The target was 4-hydroxybenzoyl-CoA thioesterase from Bradyrhizobium.

Target sequence: MTAFSYSRRLNWSECDPGGIVFFPNYAKWAVDGLNEMLQAGGYTPNGKLPDGGTEGIPCVEFNMRFFDAPHLNAMVDHQIVVRRIGKSSFTLCHLFSGDGRSYAEVLDTRVWAVHGERGLRKSALPPEVLAILNTRKDPVSGE

Starting minibinder sequence: GEDETLVLFVKDPYGNRIEITLTKNPDDGTLELRARYLDDDPTYYYDFFLEILIKYDPPILDFLRQ

A model of the two together, with the target as the first chain:
Amino acid sequence: MTAFSYSRRLNWSECDPGGIVFFPNYAKWAVDGLNEMLQAGGYTPNGKLPDGGTEGIPCVEFNMRFFDAPHLNAMVDHQIVVRRIGKSSFTLCHLFSGDGRSYAEVLDTRVWAVHGERGLRKSALPPEVLAILNTRKDPVSGE
Amino acid sequence: GEDETLVLFVKDPYGNRIEITLTKNPDDGTLELRARYLDDDPTYYYDFFLEILIKYDPPILDFLRQ
């Protein structure tokens, strides 16, 4: 299937005082989901390149839409599709749902970056990363 | 009608500017949060939107709970 999927429990430490998800945790879940998807496709980001340089996949734009809220101990289903692939960037669409409800949608725009003399600079997506992203690309949005 | 919109301008630890926009849809109450770097080529990319959202949580949370 195009979507990459897995589930998590909303833990006590991820809730606000009202007993629902503390919304900044969606940013953490987006990072975790990206890493789960890449690792499942055989790429493990480790921060080091063969030449001793550093790699990163920083987020440059983050868009969250909130429809409903999971409560403490809810099982949250997390689906990821790739919405867009550029030369150095890509956008993931994360859907969080459970108990027949849609909780939130997150658009997560990432840039492939490598360490340069003045800090991390954007660079073209490596072929192995691009291959994984293409397996998860929404068929309606492109090829 | 008026949409409720809150705009925050913040900086990451390297001084890169980030715009946070919160919008409440007046028709169905759907809440949207957008965070993006304002510069196309920042000096450093800083992957800590979680940390930034936590730091500015009080005004964001007030807006979301309306």

All structures and effects on binding below were computed rather than measured, and are at best plausible estimates.

## Mutant 1: Y45→R + L53→H

Binder loop residue Y45 lay against target P58, V60, V111 and L120, and helix residue L53 against target F23 and P24. With both substitutions present, the binder's hold was predicted to loosen greatly. The mutant could not be placed reliably on the target, possibly because charged or polar groups suited these hydrophobic patches poorly. The starting design remained the parent sequence.

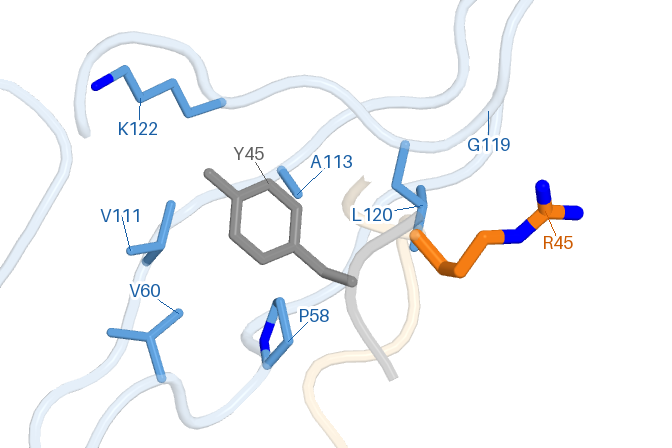
Y45→R overlaid on the earlier pose near target P58, V60, V111 and L120, with the old side chain gray, the new one orange and target residues blue. The close-ups each come from a single predicted structure, whose polar contacts are dashed; some don't hold up in repeat predictions, and the text doesn't count them.

## Mutant 2: D47→Y + L50→I

D47, in the binder's loop, touched target P58, and L50, in its helix, touched target P24. The predicted effect on binding was essentially nil, and the parent sequence was kept. Y47 met target G56 and L120, while I50 reached target P24, A27 and K28, apparently exchanging one set of contacts for a comparable one.

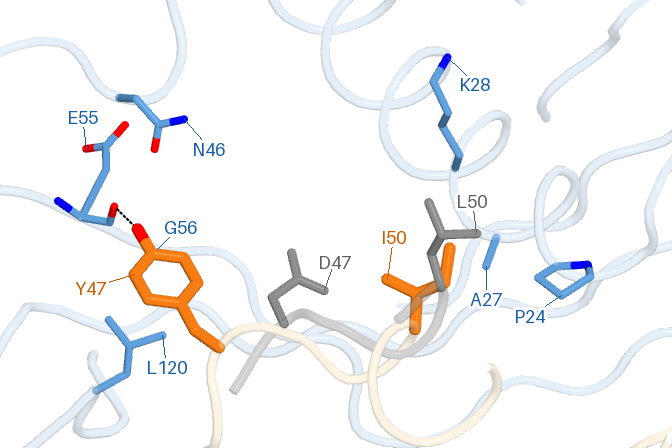
D47→Y + L50→I with target P24, A27, K28, G56 and L120.

## Mutant 3: L31→K + A35→G

On the binder's third strand, L31 and A35 formed backbone hydrogen bonds with target F66 and F62, respectively, and L31 also leaned on F66. In the prediction, these substitutions probably improved binding, and both were carried forward. The backbone bonds survived, although K31 gave up the packing. Binder L33 gained target F62, and binder F49 and L50 gained target A27, suggesting a closer fit that could not be assigned to either change alone.

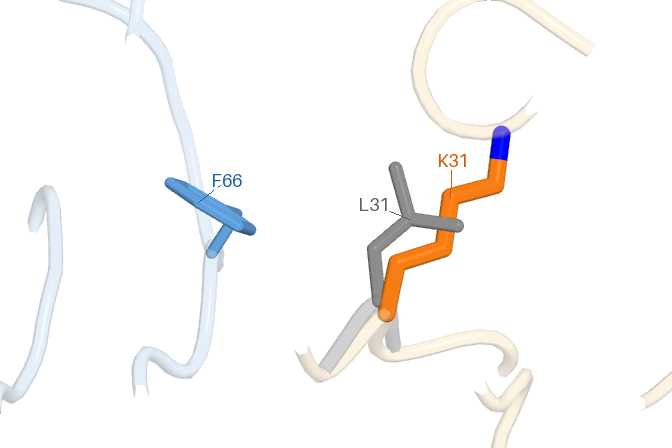
L31→K beside target F66.

## Mutant 4: L50→Q + L61→K

In the binder's helix, L50 contacted target P24 and A27, and L61 contacted target F23. Against the parent sequence, predicted binding was equivalent, and neither change was kept. Q50 touched target P24 and K28, whereas K61 had no stable partner. Both leucines therefore seemed peripheral enough to tolerate polar replacements.

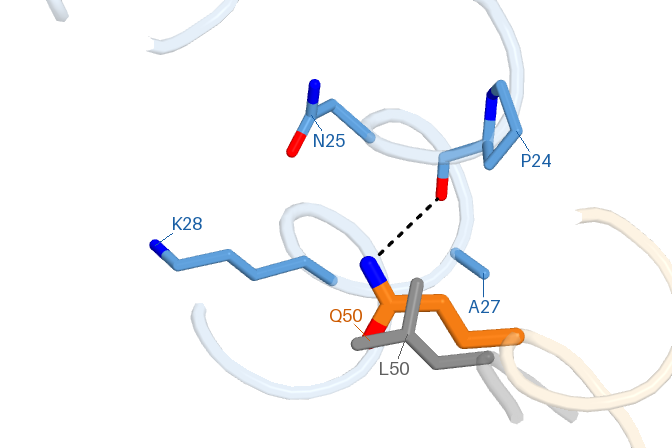
L50→Q with target P24, N25, A27 and K28.

## Mutant 5: K31→G + R34→S

Binder strand residue K31 paired with the backbone of target F66, and R34 formed a salt bridge with target E61. On evaluation, the mutant was predicted to bind more weakly than the parent sequence and was dropped. G31 kept the backbone bond, but S34 touched target N63 in place of the bridge. The lost charge pair, or glycine's flexibility within a strand, may have been responsible.

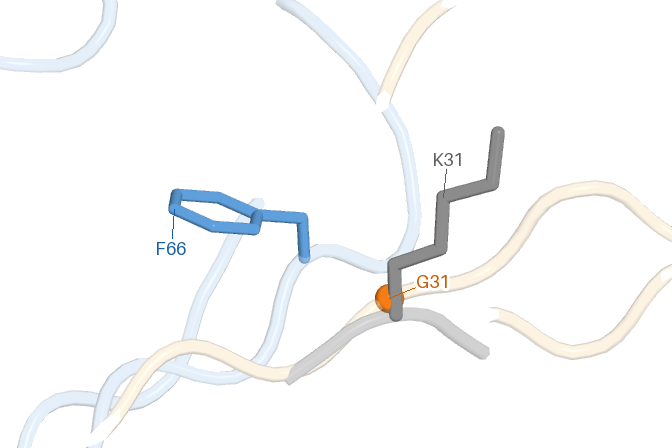
K31→G beside target F66.

## Mutant 6: L33→A + I60→V

Binder strand residue L33 sat among target F23, F62 and M64, and helix residue I60 touched target F23. Introduced together, the substitutions conserved predicted affinity and were not adopted. A33 retained only its backbone bond to target M64, and V60 still reached F23. New contacts, including binder K31 with target F66 and binder I52 with target F62, may have offset the lost packing.

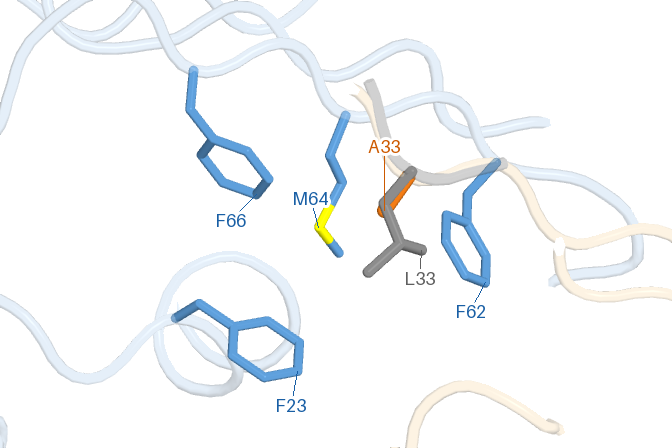
L33→A with target F23, F62, M64 and F66.

## Mutant 7: D41→E + R65→Y

Binder loop residue D41 and helix residue R65 formed salt bridges with target K122 and D16, respectively. With both replaced, the binder's grip was expected to hold steady, and the parent sequence stood. E41 touched K122 without bridging, and Y65 made no lasting contact. Neither bridge appeared essential, as is common for charge pairs exposed to water.

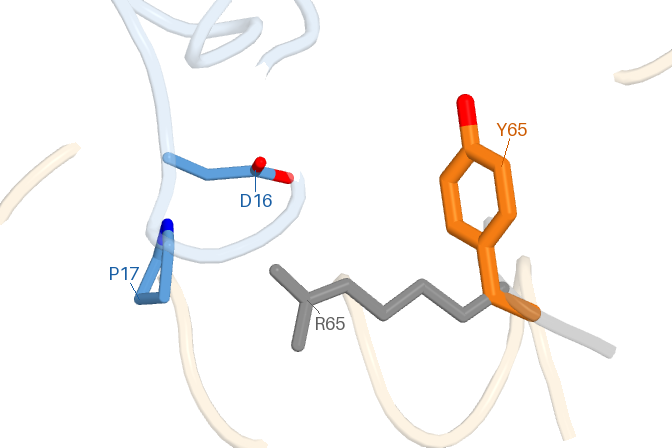
Binder R65→Y near target D16 and P17.

## Mutant 8: Y14→G + R65→E

Binder loop residue Y14 rested on target R118 and hydrogen-bonded to its backbone, while binder R65 paired with target D16. What this mutant did to modelled binding was essentially nothing, and it was set aside. Neither new residue engaged the target consistently, suggesting that both sites contributed little, even with the charge at 65 reversed.

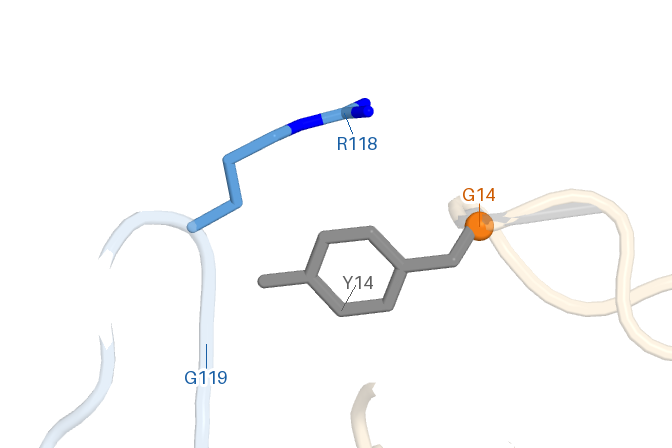
Y14→G near target R118 and G119.

## Mutant 9: L33→A + F49→Y

Binder L33 contacted target F23, F62 and M64, and helix residue F49 contacted target A27, C59, F62 and M64. As modelled, the pair probably made no difference to binding, and it was not retained. A33 kept only its backbone bond, and Y49 had no persistent contact. The binder shifted, bringing its L50 onto target C59, V60 and F62, which may have compensated.

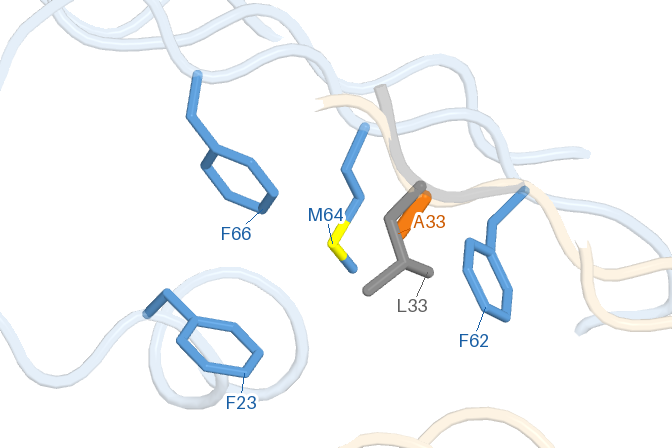
L33→A amid target F23, F62, M64 and F66.

## Mutant 10: Y14→K + K31→S

Binder Y14 and K31 hydrogen-bonded to the backbones of target R118 and F66, respectively. Compared with the parent sequence, which was kept, computed binding was weaker. S31 preserved its bond, but K14 disengaged, binder D41 lost its bridge to target K122, and binder Y44 left target R118 and G119. Since removing Y14 had been tolerated, a small residue at 31 was again suspect, although K14 might also have been repelled by target R118.

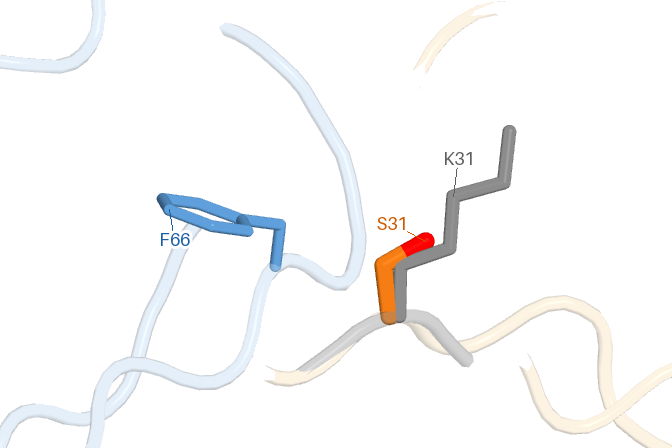
K31→S beside target F66.

## Mutant 11: E32→T + L33→I

On the binder's strand, E32 formed a salt bridge with target R65, and L33 nestled against target F23, F62 and M64. When evaluated, this mutant was predicted to bind more strongly and became the parent sequence. T32 still touched target R65, without the bridge. I33 contacted target F23, F62 and F66 and kept the backbone bond to M64, which binder L53 now also touched. Both new residues are β-branched and favor strands, so they may have steadied the pairing.

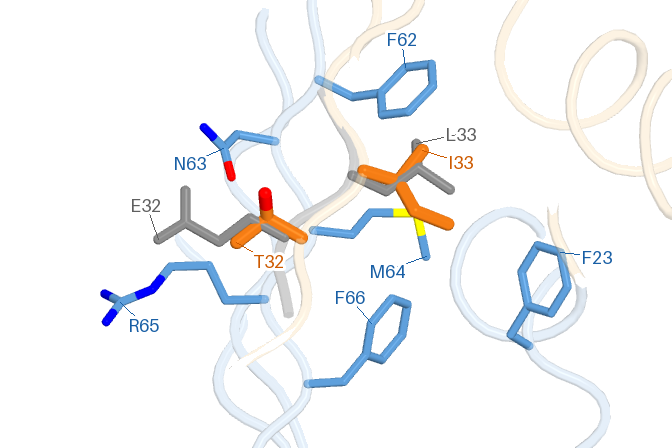
E32→T + L33→I with target F23, F62, M64, R65 and F66.

## Mutant 12: Y37→L + Y45→L

Binder strand residue Y37 paired with and rested on target V60. Loop residue Y45 touched target P58, V60, V111 and K122 and bonded to the L120 backbone. Introducing the two leucines improved predicted affinity, and both were carried forward. L37 preserved its contacts, while L45 traded target V60 for R121. Binder T43 gained a backbone bond to target L120, and binder D41 a salt bridge to target R121. Smaller hydrophobic side chains may have let the loop settle closer.

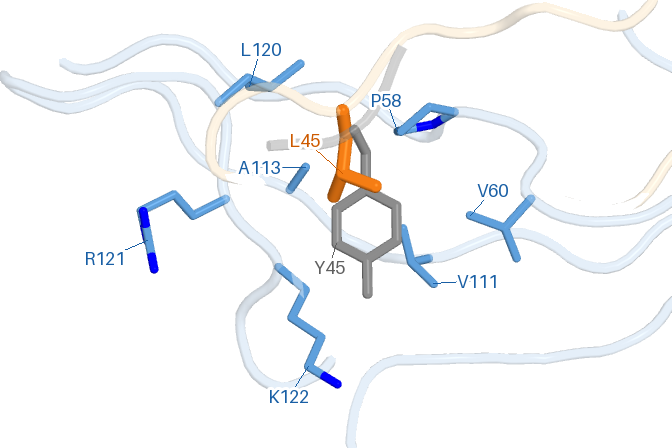
Y45→L with target P58, V60, V111, L120, R121 and K122.

## Mutant 13: F49→Y + L53→V

Binder F49 now touched target A27, C59, F62, M64, V106 and D108, and binder L53 touched target F23, P24, F62 and M64. Given both substitutions, the modelled hold loosened sharply, and the mutant was discarded. Y49 retained only C59 and F62, and V53 lost steady contact. Valine was probably too short to span this patch, though an awkwardly placed tyrosine hydroxyl could have added to the loss.

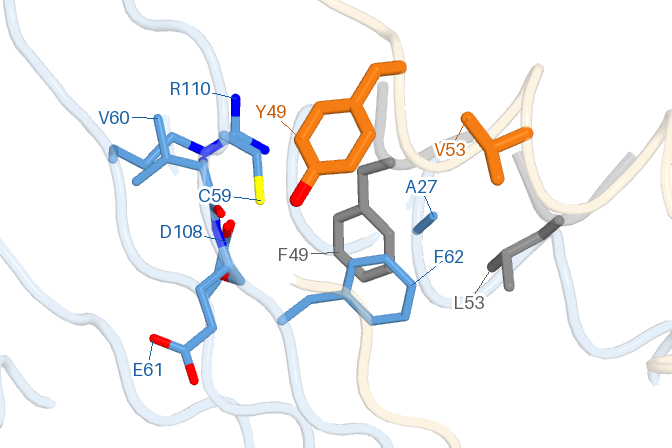
F49→Y + L53→V with target A27, C59, F62 and D108.

## Mutant 14: T32→F + Y44→R

Binder strand residue T32 touched target R65, and loop residue Y44 lay along target H115, G119 and L120. The effect was to reduce predicted binding greatly, so the parent sequence stayed. F32 contacted target N63 and R65, while R44 exchanged its packing for a hydrogen bond to the target R118 backbone. Binder I33 lost target F62, and the D41 bridge to target R121 broke. Added positive charge may have suited this arginine-rich region poorly, but F32 could also have disturbed the strand.

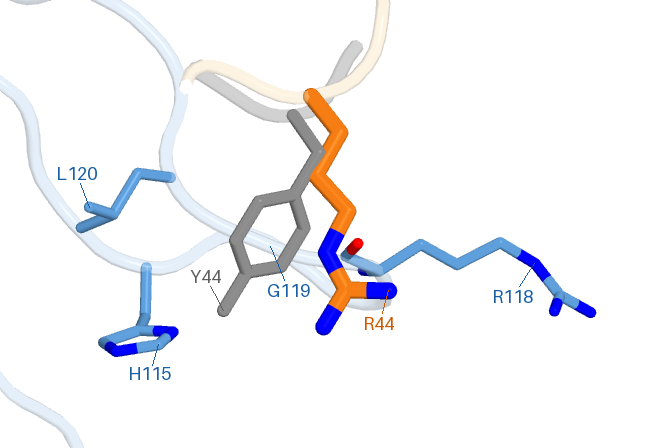
Y44→R with target H115, R118, G119 and L120.

## Mutant 15: F49→A + D57→Q

In the binder's helix, F49 occupied the site lined by target A27, C59, F62, M64, V106 and D108, and D57 touched target F22. By prediction, the pair probably improved binding, and it was adopted. A49 touched only F62, Q57 reached target F22 and F23, and binder D47 gained a hydrogen bond to the target C59 backbone. Removing the ring may have eased crowding, or neutral glutamine may have suited the aromatic surface better than aspartate.

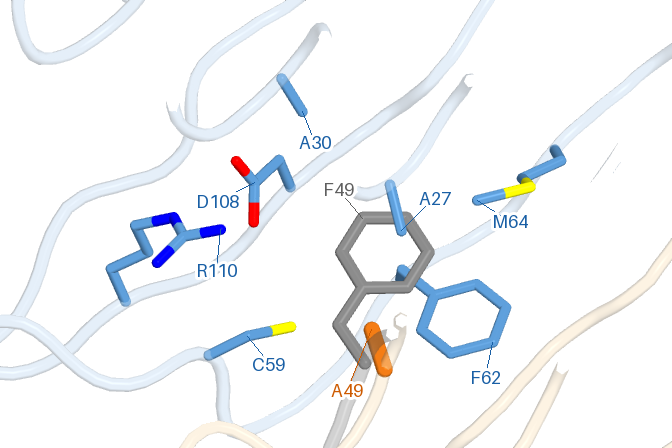
F49→A with target A27, C59, F62, M64 and D108.

## Mutant 16: D41→S + L50→F

Binder D41 bridged to target R121, and binder L50 lay against target P24 and A27. Versus the parent sequence, predicted binding was weaker, and the pair was rejected. S41 had no stable contact, F50 met target P24 and K28, and binder T43 and L45 lost their backbone bonds to target L120. Losing the acidic anchor may have released the loop, or the bulky ring may have displaced the binder.

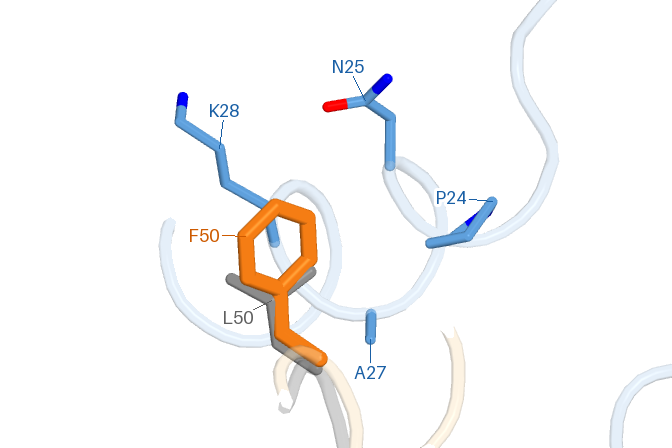
L50→F with target P24, N25, A27 and K28.

## Final design and target preferences

The best design was mutant 15, carrying L31→K + E32→T + L33→I + A35→G + Y37→L + Y45→L + F49→A + D57→Q. It was predicted to bind far better than the starting design, with a confidently modelled interface.

Final sequence: GEDETLVLFVKDPYGNRIEITLTKNPDDGTKTIRGRLLDDDPTYLYDFALEILIKYQPPILDFLRQ

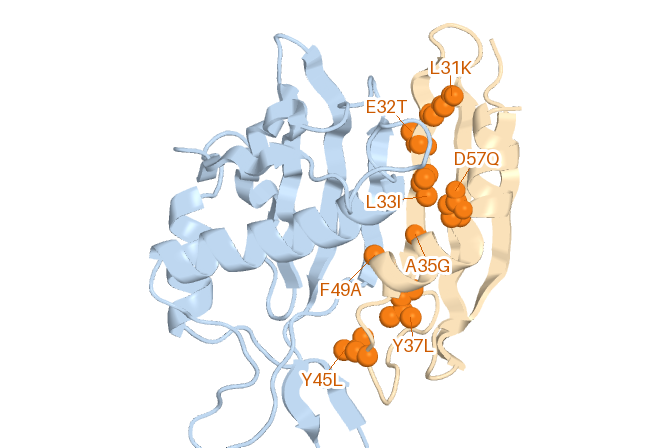
The final complex, with the target pale blue, the binder pale orange and side chains that differ from the start as orange spheres.

The predictions favored a binder strand, residues 31–37, paired by its backbone with target V60, F62, M64 and F66. It fared best with lysine at 31, β-branched residues at 32 and 33, glycine at 35, leucine at 37, and R34 facing target E61. In the following loop, they favored an acidic residue at 41 near target R121, tyrosine at 44, and leucine at 45 against target P58 and V111. In the helix, they favored L53 across target F23, P24, F62 and M64, with a small residue at 49 and glutamine at 57. Binder positions 61 and 65 appeared tolerant.

Predicted binding fell in mutants with arginine at 44 or 45, histidine or valine at 53, glycine or serine at 31, serine at 34 or 41, lysine at 14, or phenylalanine at 32 or 50. Because substitutions always came in pairs, each single-position preference remained an inference.